How can an antibody grip a surface where lysines and arginines mingle with glutamates, across helices, strands and loops? Covering charged groups strips away their water, so a binder has to offer suitable partners in return. This is the problem posed by a site on the KH-like domain of the GTPase Der from Pseudomonas fluorescens.

Target sequence: TRWPTSRLTQILEDAVGEHAPPMVNNRRIKLRYAHLGGANPPLIVIHGNQVEKVPKSYVRYLENTYRRVLKLVGTPIRIEFKGGE

Starting antibody Fv: VH: QVQLVESGGGVVRPGRSLRLSCAASGFTMSDFYMNWVRQAPGKGLEWVAYIYGDGSMKYYRDSVKGRFTISRDDSKNTLYLQMNSLRTEDTAVYYCARDIDLQLVGEDEDLNGAVWGLGTTVTVSS VL: DIVMTQSPLSLSVTPGEPASISCRSSQSLLNPDGEIWLDWYLQKPGHSPQLLIYLGSNRDSGVPDRFSGSGSGTEYTLKISRVEAEDVGVYYCMQSELNPDTFGQGTKLEIK

A model of the two together, with the target as the first chain:
Amino acid sequence: TRWPTSRLTQILEDAVGEHAPPMVNNRRIKLRYAHLGGANPPLIVIHGNQVEKVPKSYVRYLENTYRRVLKLVGTPIRIEFKGGE
Amino acid sequence: QVQLVESGGGVVRPGRSLRLSCAASGFTMSDFYMNWVRQAPGKGLEWVAYIYGDGSMKYYRDSVKGRFTISRDDSKNTLYLQMNSLRTEDTAVYYCARDIDLQLVGEDEDLNGAVWGLGTTVTVSS
Amino acid sequence: DIVMTQSPLSLSVTPGEPASISCRSSQSLLNPDGEIWLDWYLQKPGHSPQLLIYLGSNRDSGVPDRFSGSGSGTEYTLKISRVEAEDVGVYYCMQSELNPDTFGQGTKLEIK
């Protein structure tokens, strides 16, 4: 199944709005948008700044959120981050 | 069967370099967080670094940042730790460790569980 | 860095008796999903560490049910309901809530 960038980004924005990523060294981690990057399993690529600092626990939160909203019962997803411009 | 085997440890003088390797079998490394964890003689465990995904997701403890580089060669399914500018406080047994896959461990605990190697010893002394 | 503090640092137990090891974190280990990012490891003499408990209370494969993990906020406990000779070693708590991962100092368990 394929999901458009706009839908994946909206899910990300809602997740961040509910629980923001932790601050690291008084700097904000900014997660800007998400798109599909692969299948089997689905790979969601999230672009932002300081993304290398996202802890494993927050990645797990995002994984759980995407699986729940996209109704992927029993299906793993993978999340990767791309930083900078 | 899932297995991790470290190599490349040895005795070196301060300021020198070593490259540790960790050969994986039974699984694809890029699907897991892969870590180096060290233990100085008679001391506790200390996390060093991890790598995940396409290799761009890396993190290091502050005391090794800039001196150590974690990397992976997916064609050889091998994890590396390049250790430059070694100091006496880097003396330790270095373990290669695979994190548990929390999404899949319930389906096959042997395939998706945590795995540790036996360690390789690095001694930095004059 | 989140500091993990274990107590006691050494414990001597009669076989068949219970044991309890405490771990305190310098800040909460609860992630937004309500999961507690606290693991327990055992390092038997001469061996590499092995995972016992993950996410606060889940036993790893093959870990006997006499081991249990509990706690919340900043206070966590590993309990062994009946200590056996094979339980000898050093126990570590470890947090992965925030980078970098950090371990407690270890608790050495010995048999009387």

All structures and binding effects here come from computation, not from experiment. Antibody residues carry HC or LC for the heavy or light chain, and residues without a prefix belong to the target. Numbering is sequential along each chain. Each trial is compared with the working design, the best so far, which at first is the starting antibody.

What does HC M57L do, given that this CDR-H2 methionine rests against the target's F81? The ranking hardly moves, and the substitution is not kept. Leucine still meets F81 and reaches E52, while backbone hydrogen bonds form and break elsewhere, so the changes may cancel.

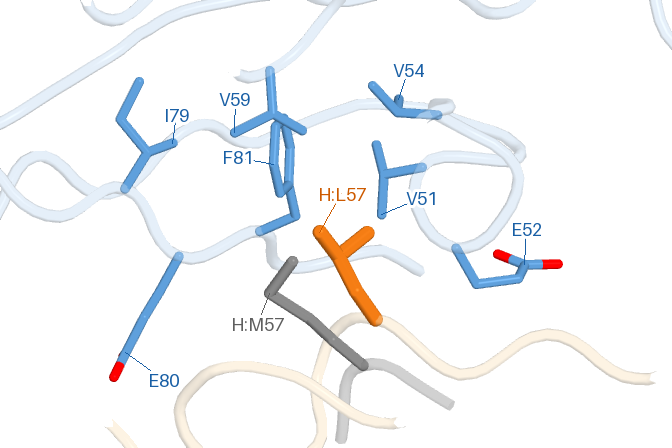
HC M57L is shown near E52 and F81, with the old side chain gray, the new one orange and target residues blue. Dashes in these pictures mark polar contacts in a single prediction; the discussion ignores those that don't recur across predictions.

HC Y33 in CDR-H1 lies against K56, so what follows from HC Y33E? The predicted loss is large. The antibody can no longer be placed reliably on the target. Glutamate could in principle pair with lysine, but it probably cannot replace the broad surface of the ring.

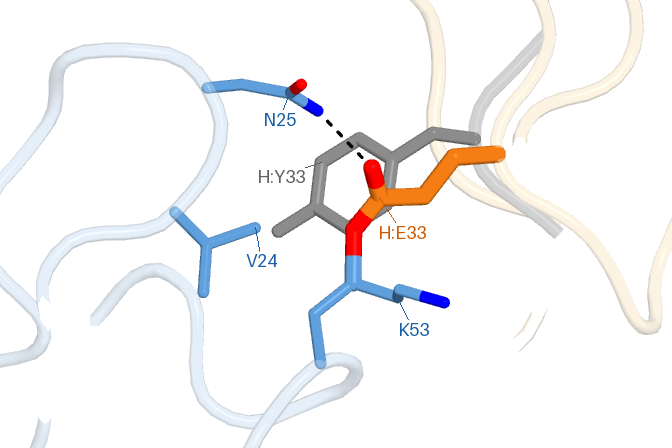
HC Y33E appears with V24, N25 and K53, with the old binder overlaid on the new pose.

What happens with HC G55L, at a CDR-H2 glycine that has no stable target contact? The variant is predicted to bind more tightly and becomes the working design. Leucine lies against E80 and its backbone hydrogen-bonds to that residue. This hold on the target strand seems to outweigh a lost salt bridge between HC D54 and K82.

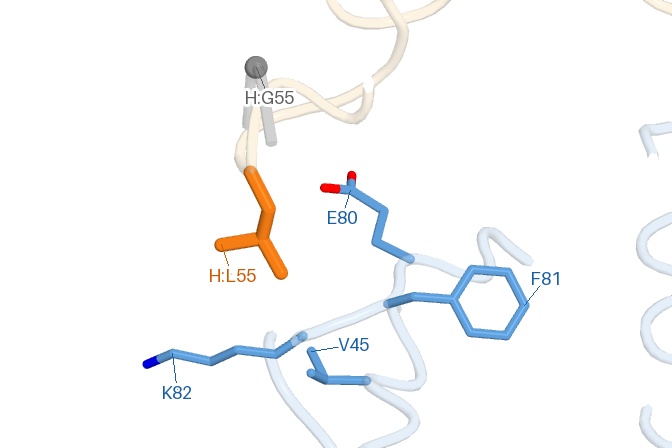
HC G55L appears with V45, E80, F81 and K82, with the old binder overlaid on the new pose.

How does HC G53R + HC D54Y + LC D33S fare? HC G53 grazes E80, HC D54 bonds to E80 through its backbone despite their like charges, and LC D33 in CDR-L1 touches Y61 and hydrogen-bonds to N64. The combination ranks far worse. Arginine bonds to the I79 backbone but sits near the positive R78, tyrosine rests on E80 while HC L55 loses it, and serine gives up N64. Any of these could contribute.

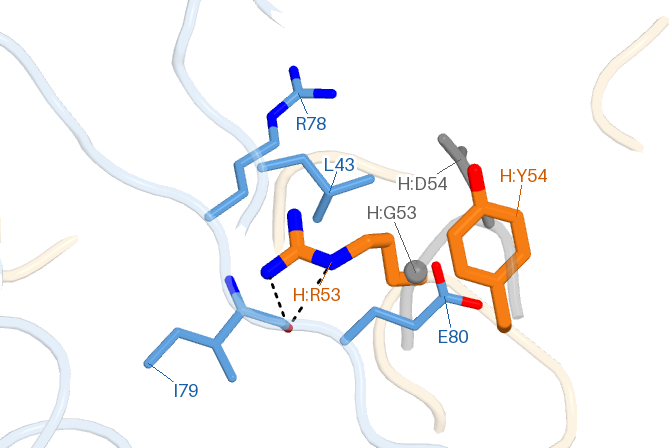
HC G53R + HC D54Y is shown beside R78, I79 and E80.

What about LC D33N alone, which neutralizes the aspartate at Y61 and N64? The predicted effect is strongly negative. Asparagine stays against Y61 but misses N64, and nearby LC N31 lets go of S57. A loosened CDR-L1 may be the cause, at least in this sequence background.

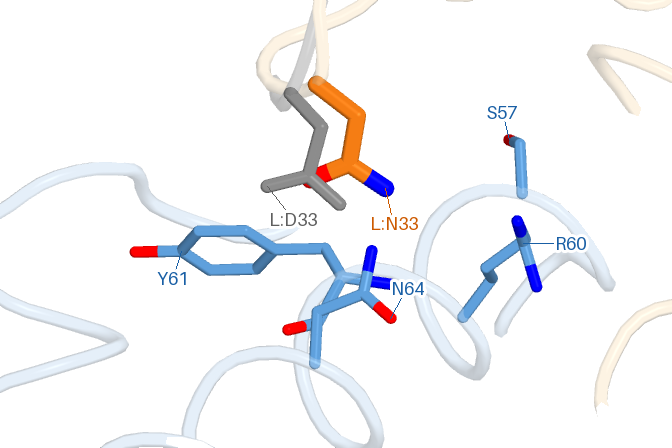
LC D33N is shown with S57, R60, Y61 and N64.

HC S56 in CDR-H2 makes no lasting contact with the target, so how does HC S56G turn out? It ranks worse. Glycine makes no steady contact either, and HC M57 shifts from E80 toward V51 and E52. The contacts offer no clear explanation, though a more flexible loop could cost more to order.

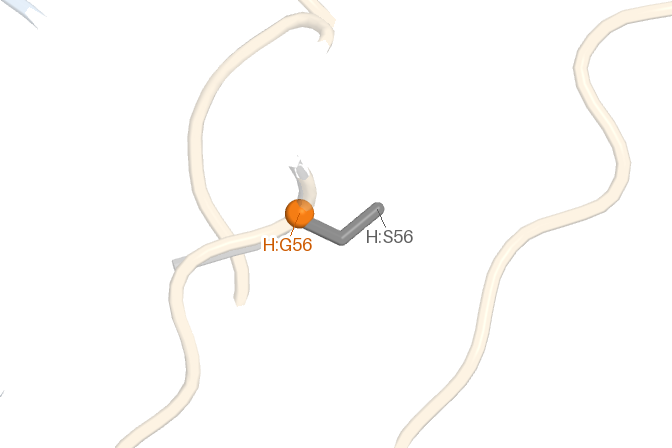
HC S56G is shown with no target residue close enough to draw.

What comes of HC M57H + HC D101W + HC Q103N? HC M57 touches E80 and F81, and in CDR-H3, HC D101 currently has no steady partner. HC Q103 lies against R67 and P76 and hydrogen-bonds to E63, R67 and the I77 backbone. The result is a large predicted loss. Histidine bonds to the backbone of V51 and E52, tryptophan only brushes P76, and asparagine keeps R67 and I77 but loses E63. The shorter amide is one suspect among these changes.

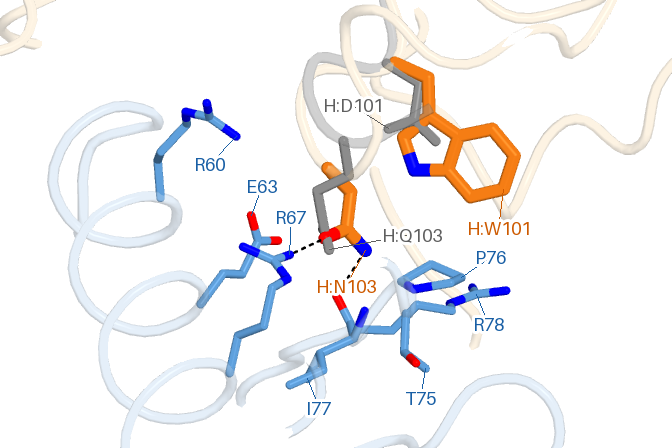
HC Q103N + HC D101W is shown with E63, R67, P76, I77 and R78.

Where does HC D54E + HC L55G + HC M57L lead, when all three old residues contact E80 and the methionine also meets F81? The variant is predicted to bind more weakly. Glutamate scarcely reaches E80, glycine has no stable contact, and the new leucine lies on E52 and F81. Releasing E80 is a plausible cause, although HC Q103 also loses R67.

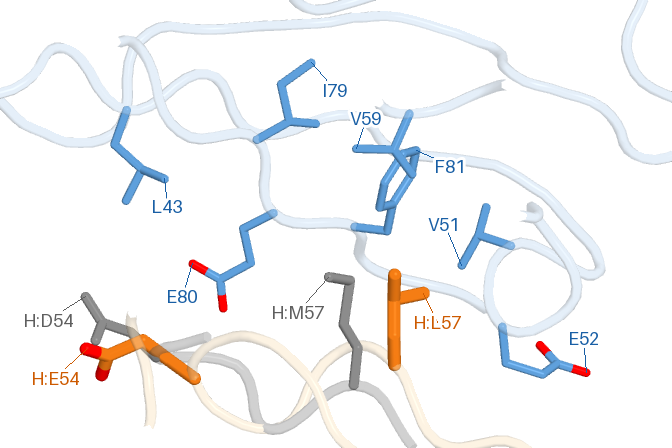
HC M57L + HC D54E is shown with E52, I79, E80 and F81.

LC N31 in CDR-L1 touches S57 and hydrogen-bonds to its backbone, so what does LC N31D change? The predicted effect is negative. Aspartate barely meets S57, and the bond disappears. Its side chain cannot donate a hydrogen bond as the amide can, and it adds no packing surface in exchange, which may explain the loss.

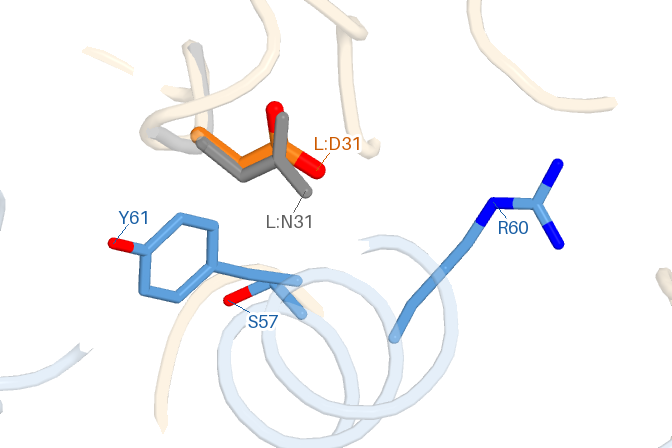
LC N31D is shown near S57, R60 and Y61.

What is the effect of HC L102W, enlarging a CDR-H3 leucine that leans on R60? The design ranks worse. Tryptophan covers K56 and R60 and bonds to R60 through its backbone, but neighboring HC Q103 loses R67. The bulky ring may gain its contacts at the expense of the loop's fit.

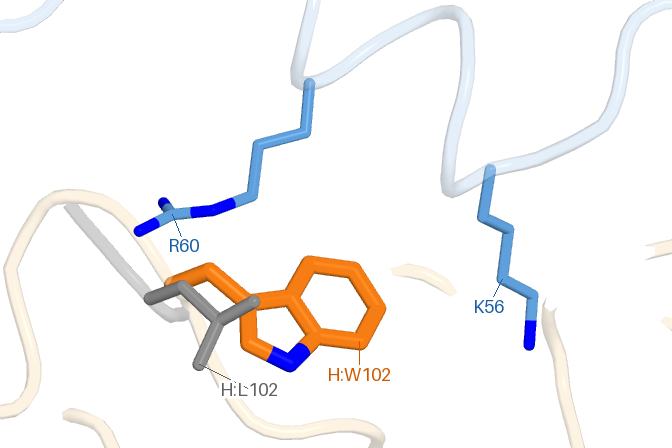
HC L102W is shown with K56 and R60.

How does the complex respond to HC M57I + HC L104F + LC D101Q? HC M57 touches E80 and F81, HC L104 in CDR-H3 rests on P76, and LC D101 in CDR-L3 forms a salt bridge with K56. Predicted binding is far weaker, and no dependable arrangement of the complex emerges. Removing a countercharge for K56 is a reasonable suspect, but this trial does not isolate it.

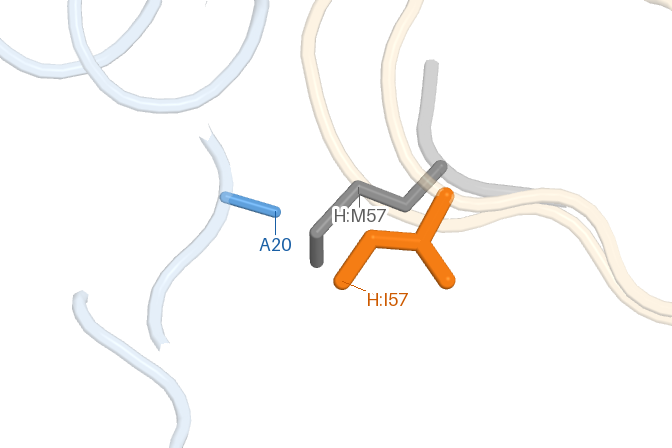
HC M57I appears near A20, with the old binder overlaid on the new pose.

What if HC Y33D puts a short acid in place of the ring against K56? It ranks far worse, and the binding position becomes uncertain. Both acids now give the same result, suggesting that tyrosine supplies shape and support that a negative charge cannot.

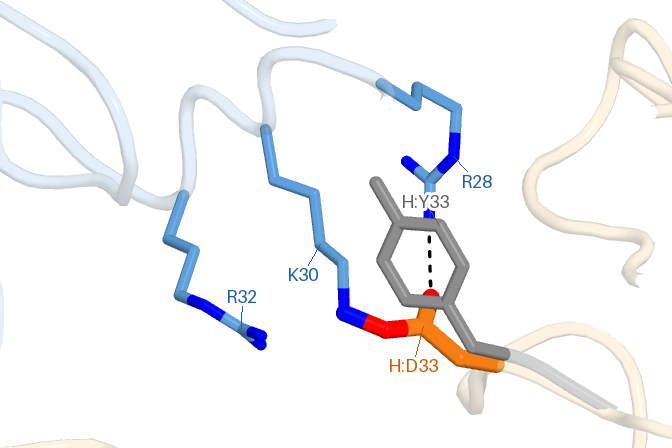
HC Y33D appears with R28, K30 and R32, with the old binder overlaid on the new pose.

LC S96 in CDR-L3 only skims S57, so what does LC S96Y bring? It brings a large predicted loss. Tyrosine merely brushes K56 and S57, while HC L102 stops packing against R60 and HC M57 leaves E80. The ring might crowd the antibody's own loops, but the contacts do not account for so large an effect.

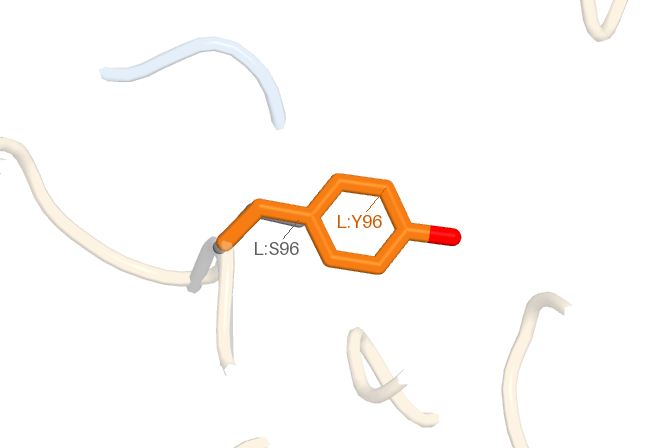
LC S96Y is shown without any target residue in drawing range.

How do the parts of HC N35E + HC D54V + LC N31W add up? HC N35 in CDR-H1 is just in touch with K56, HC D54 bonds to E80 through its backbone, and LC N31 holds S57. The predicted effect is neutral, and the working design stays. Glutamate forms a salt bridge with K56, valine keeps the backbone bond and lies against E80, and tryptophan spreads over S57, Y58 and Y61. These additions may be offset by HC Q103 losing R67.

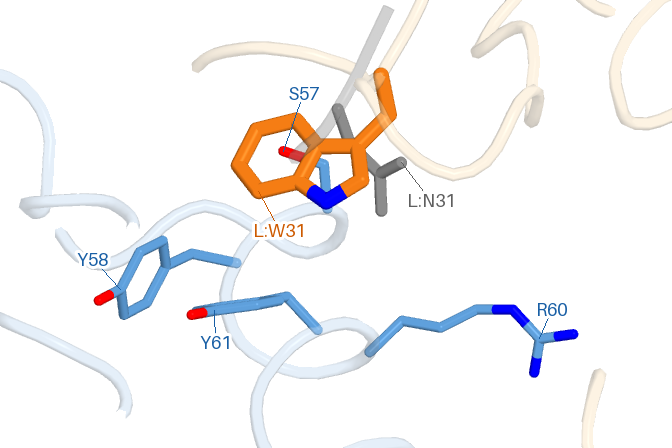
LC N31W is shown with S57, Y58, R60 and Y61.

What does HC Q103W do where glutamine links E63, R67, P76 and the I77 backbone? The variant is predicted to bind much more weakly. Tryptophan bonds to E63 and lies along E63, N64 and R67, but abandons P76 and I77. The position seems to favor a side chain that spans both helix and loop, as glutamine does.

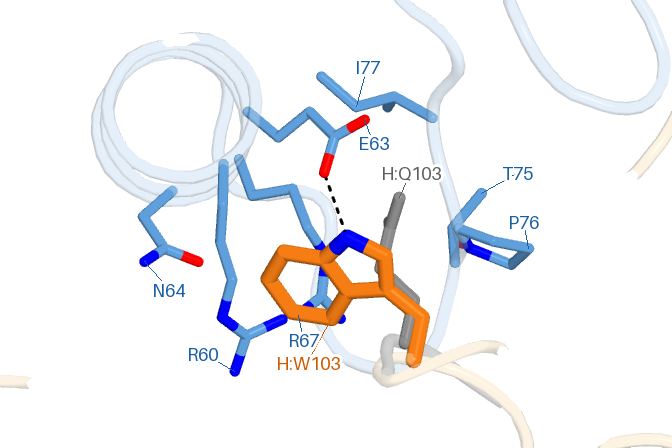
HC Q103W is shown with E63, N64, R67, P76 and I77.

What results from HC M57L + LC D33N + LC E97L? HC M57 touches E80 and F81, LC D33 meets Y61 and N64, and LC E97 in CDR-L3 bonds to S57 through both backbone and side chain. There is a slight predicted gain, and all three enter the working design. HC L57 rests on E52, LC L97 keeps the backbone bond, and LC N33 lies against Y61 and N64. This time the asparagine hydrogen-bonds to N64, which may be why it is tolerated. Only LC E97L is untried before this, but no single substitution can take the credit.

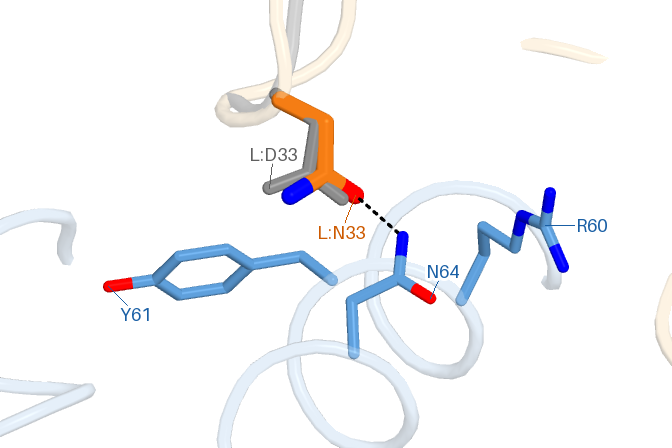
LC D33N is shown beside R60, Y61 and N64.

In this new background, what does HC L55G do to a design whose leucine holds E80 by packing and a backbone bond? The predicted effect is negative. Glycine loses both contacts, and although HC D54 regains its salt bridge with K82, it drops its own backbone bond to E80. This reversal supports the inference that leucine helps seat CDR-H2 on the strand.

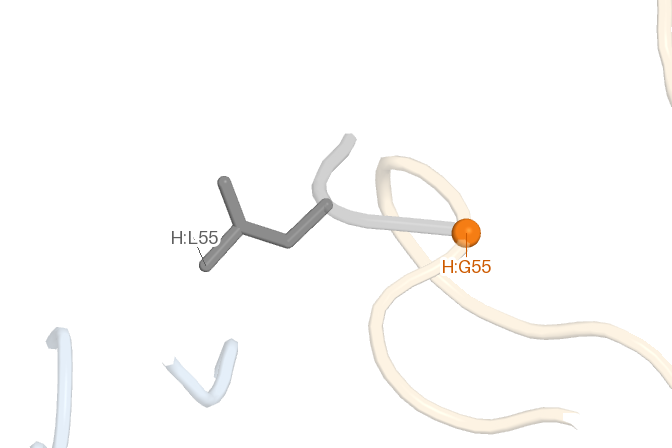
HC L55G appears with the old binder overlaid on the new pose and no target residue near enough to draw.

HC L57 rests on E52, so what difference does HC L57Y make? The ranking is essentially unchanged, and leucine stays. Tyrosine lies against V51 and E52 and hydrogen-bonds to the backbone from V51 through V54. Those bonds may only repay the cost of displacing water.

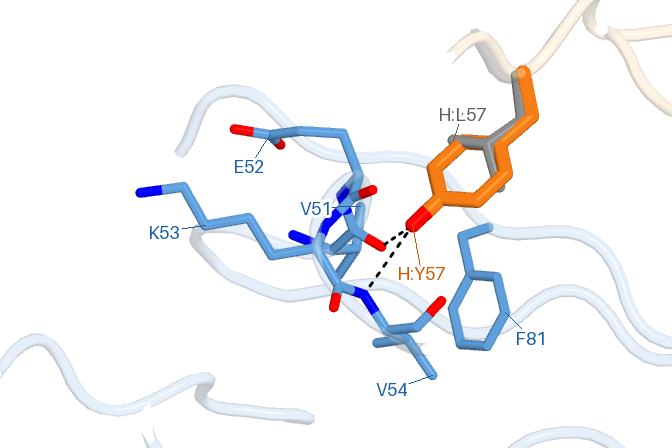
HC L57Y is shown with V51, E52, K53, V54 and F81.

What follows from HC D54T, where aspartate bonds to E80 through its backbone while carrying the same charge? The variant ranks better and becomes the working design. Threonine keeps that bond and adds one from its hydroxyl to E80. Exchanging a repulsion for a hydrogen bond is the likely reason.

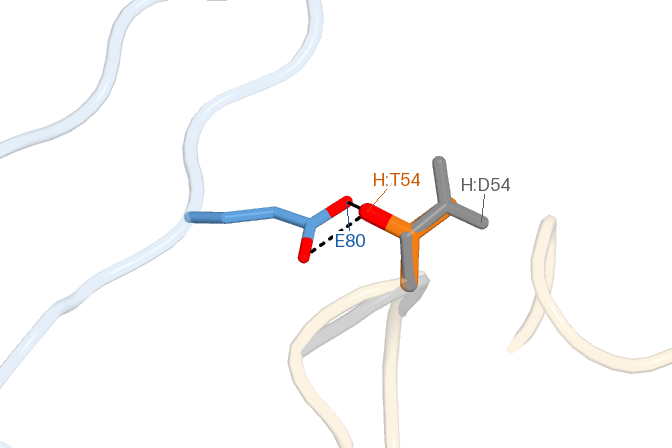
HC D54T is shown next to E80.

The best design overall therefore carries HC D54T + HC G55L + HC M57L + LC D33N + LC E97L. It ranks far better than the starting antibody, and its interface is predicted with confidence.

Final sequence: VH: QVQLVESGGGVVRPGRSLRLSCAASGFTMSDFYMNWVRQAPGKGLEWVAYIYGTLSLKYYRDSVKGRFTISRDDSKNTLYLQMNSLRTEDTAVYYCARDIDLQLVGEDEDLNGAVWGLGTTVTVSS VL: DIVMTQSPLSLSVTPGEPASISCRSSQSLLNPNGEIWLDWYLQKPGHSPQLLIYLGSNRDSGVPDRFSGSGSGTEYTLKISRVEAEDVGVYYCMQSLLNPDTFGQGTKLEIK

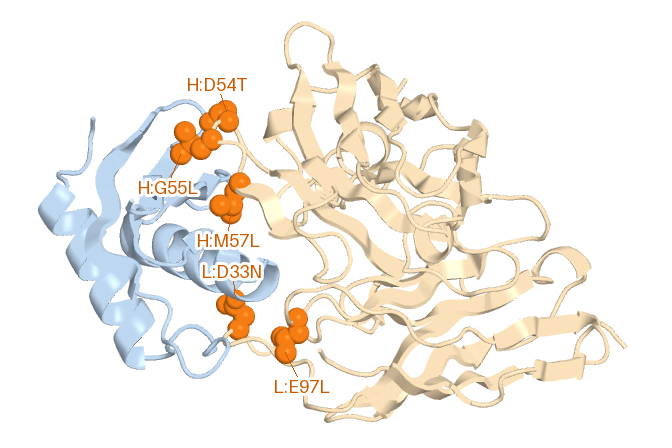
The whole final complex shows the target in pale blue and the binder in pale orange, with side chains that differ from the start as orange spheres.

What, then, does this target want from a binder? The predictions favor surrounding K56 with the aromatic rings of HC Y33, HC Y50 and LC W37 and the acids HC D99 and LC D101. Further acids, LC E35 and HC D101, pair with R60 and R78, though most of these positions are not tested alone. At E80, the clearest predicted gains come from a small neutral hydrogen-bond donor at HC 54 and a leucine at HC 55. In CDR-H3, the predictions favor glutamine at HC 103 to link E63 with the I77 backbone, flanked by leucines on R60 and P76. In CDR-L1, they favor keeping LC 31 against S57 and a polar side chain at LC 33 bonded to N64. HC 57 is permissive, with methionine, leucine and tyrosine ranking about alike.

The predictions disfavor acids at HC 33, aspartate at LC 31, glycine at HC 55 or HC 56, and large rings at HC 102, HC 103 or LC 96. They also caution against LC D33N on its own. Extra contacts do not by themselves bring a predicted gain, so each is best weighed against what its neighbors lose.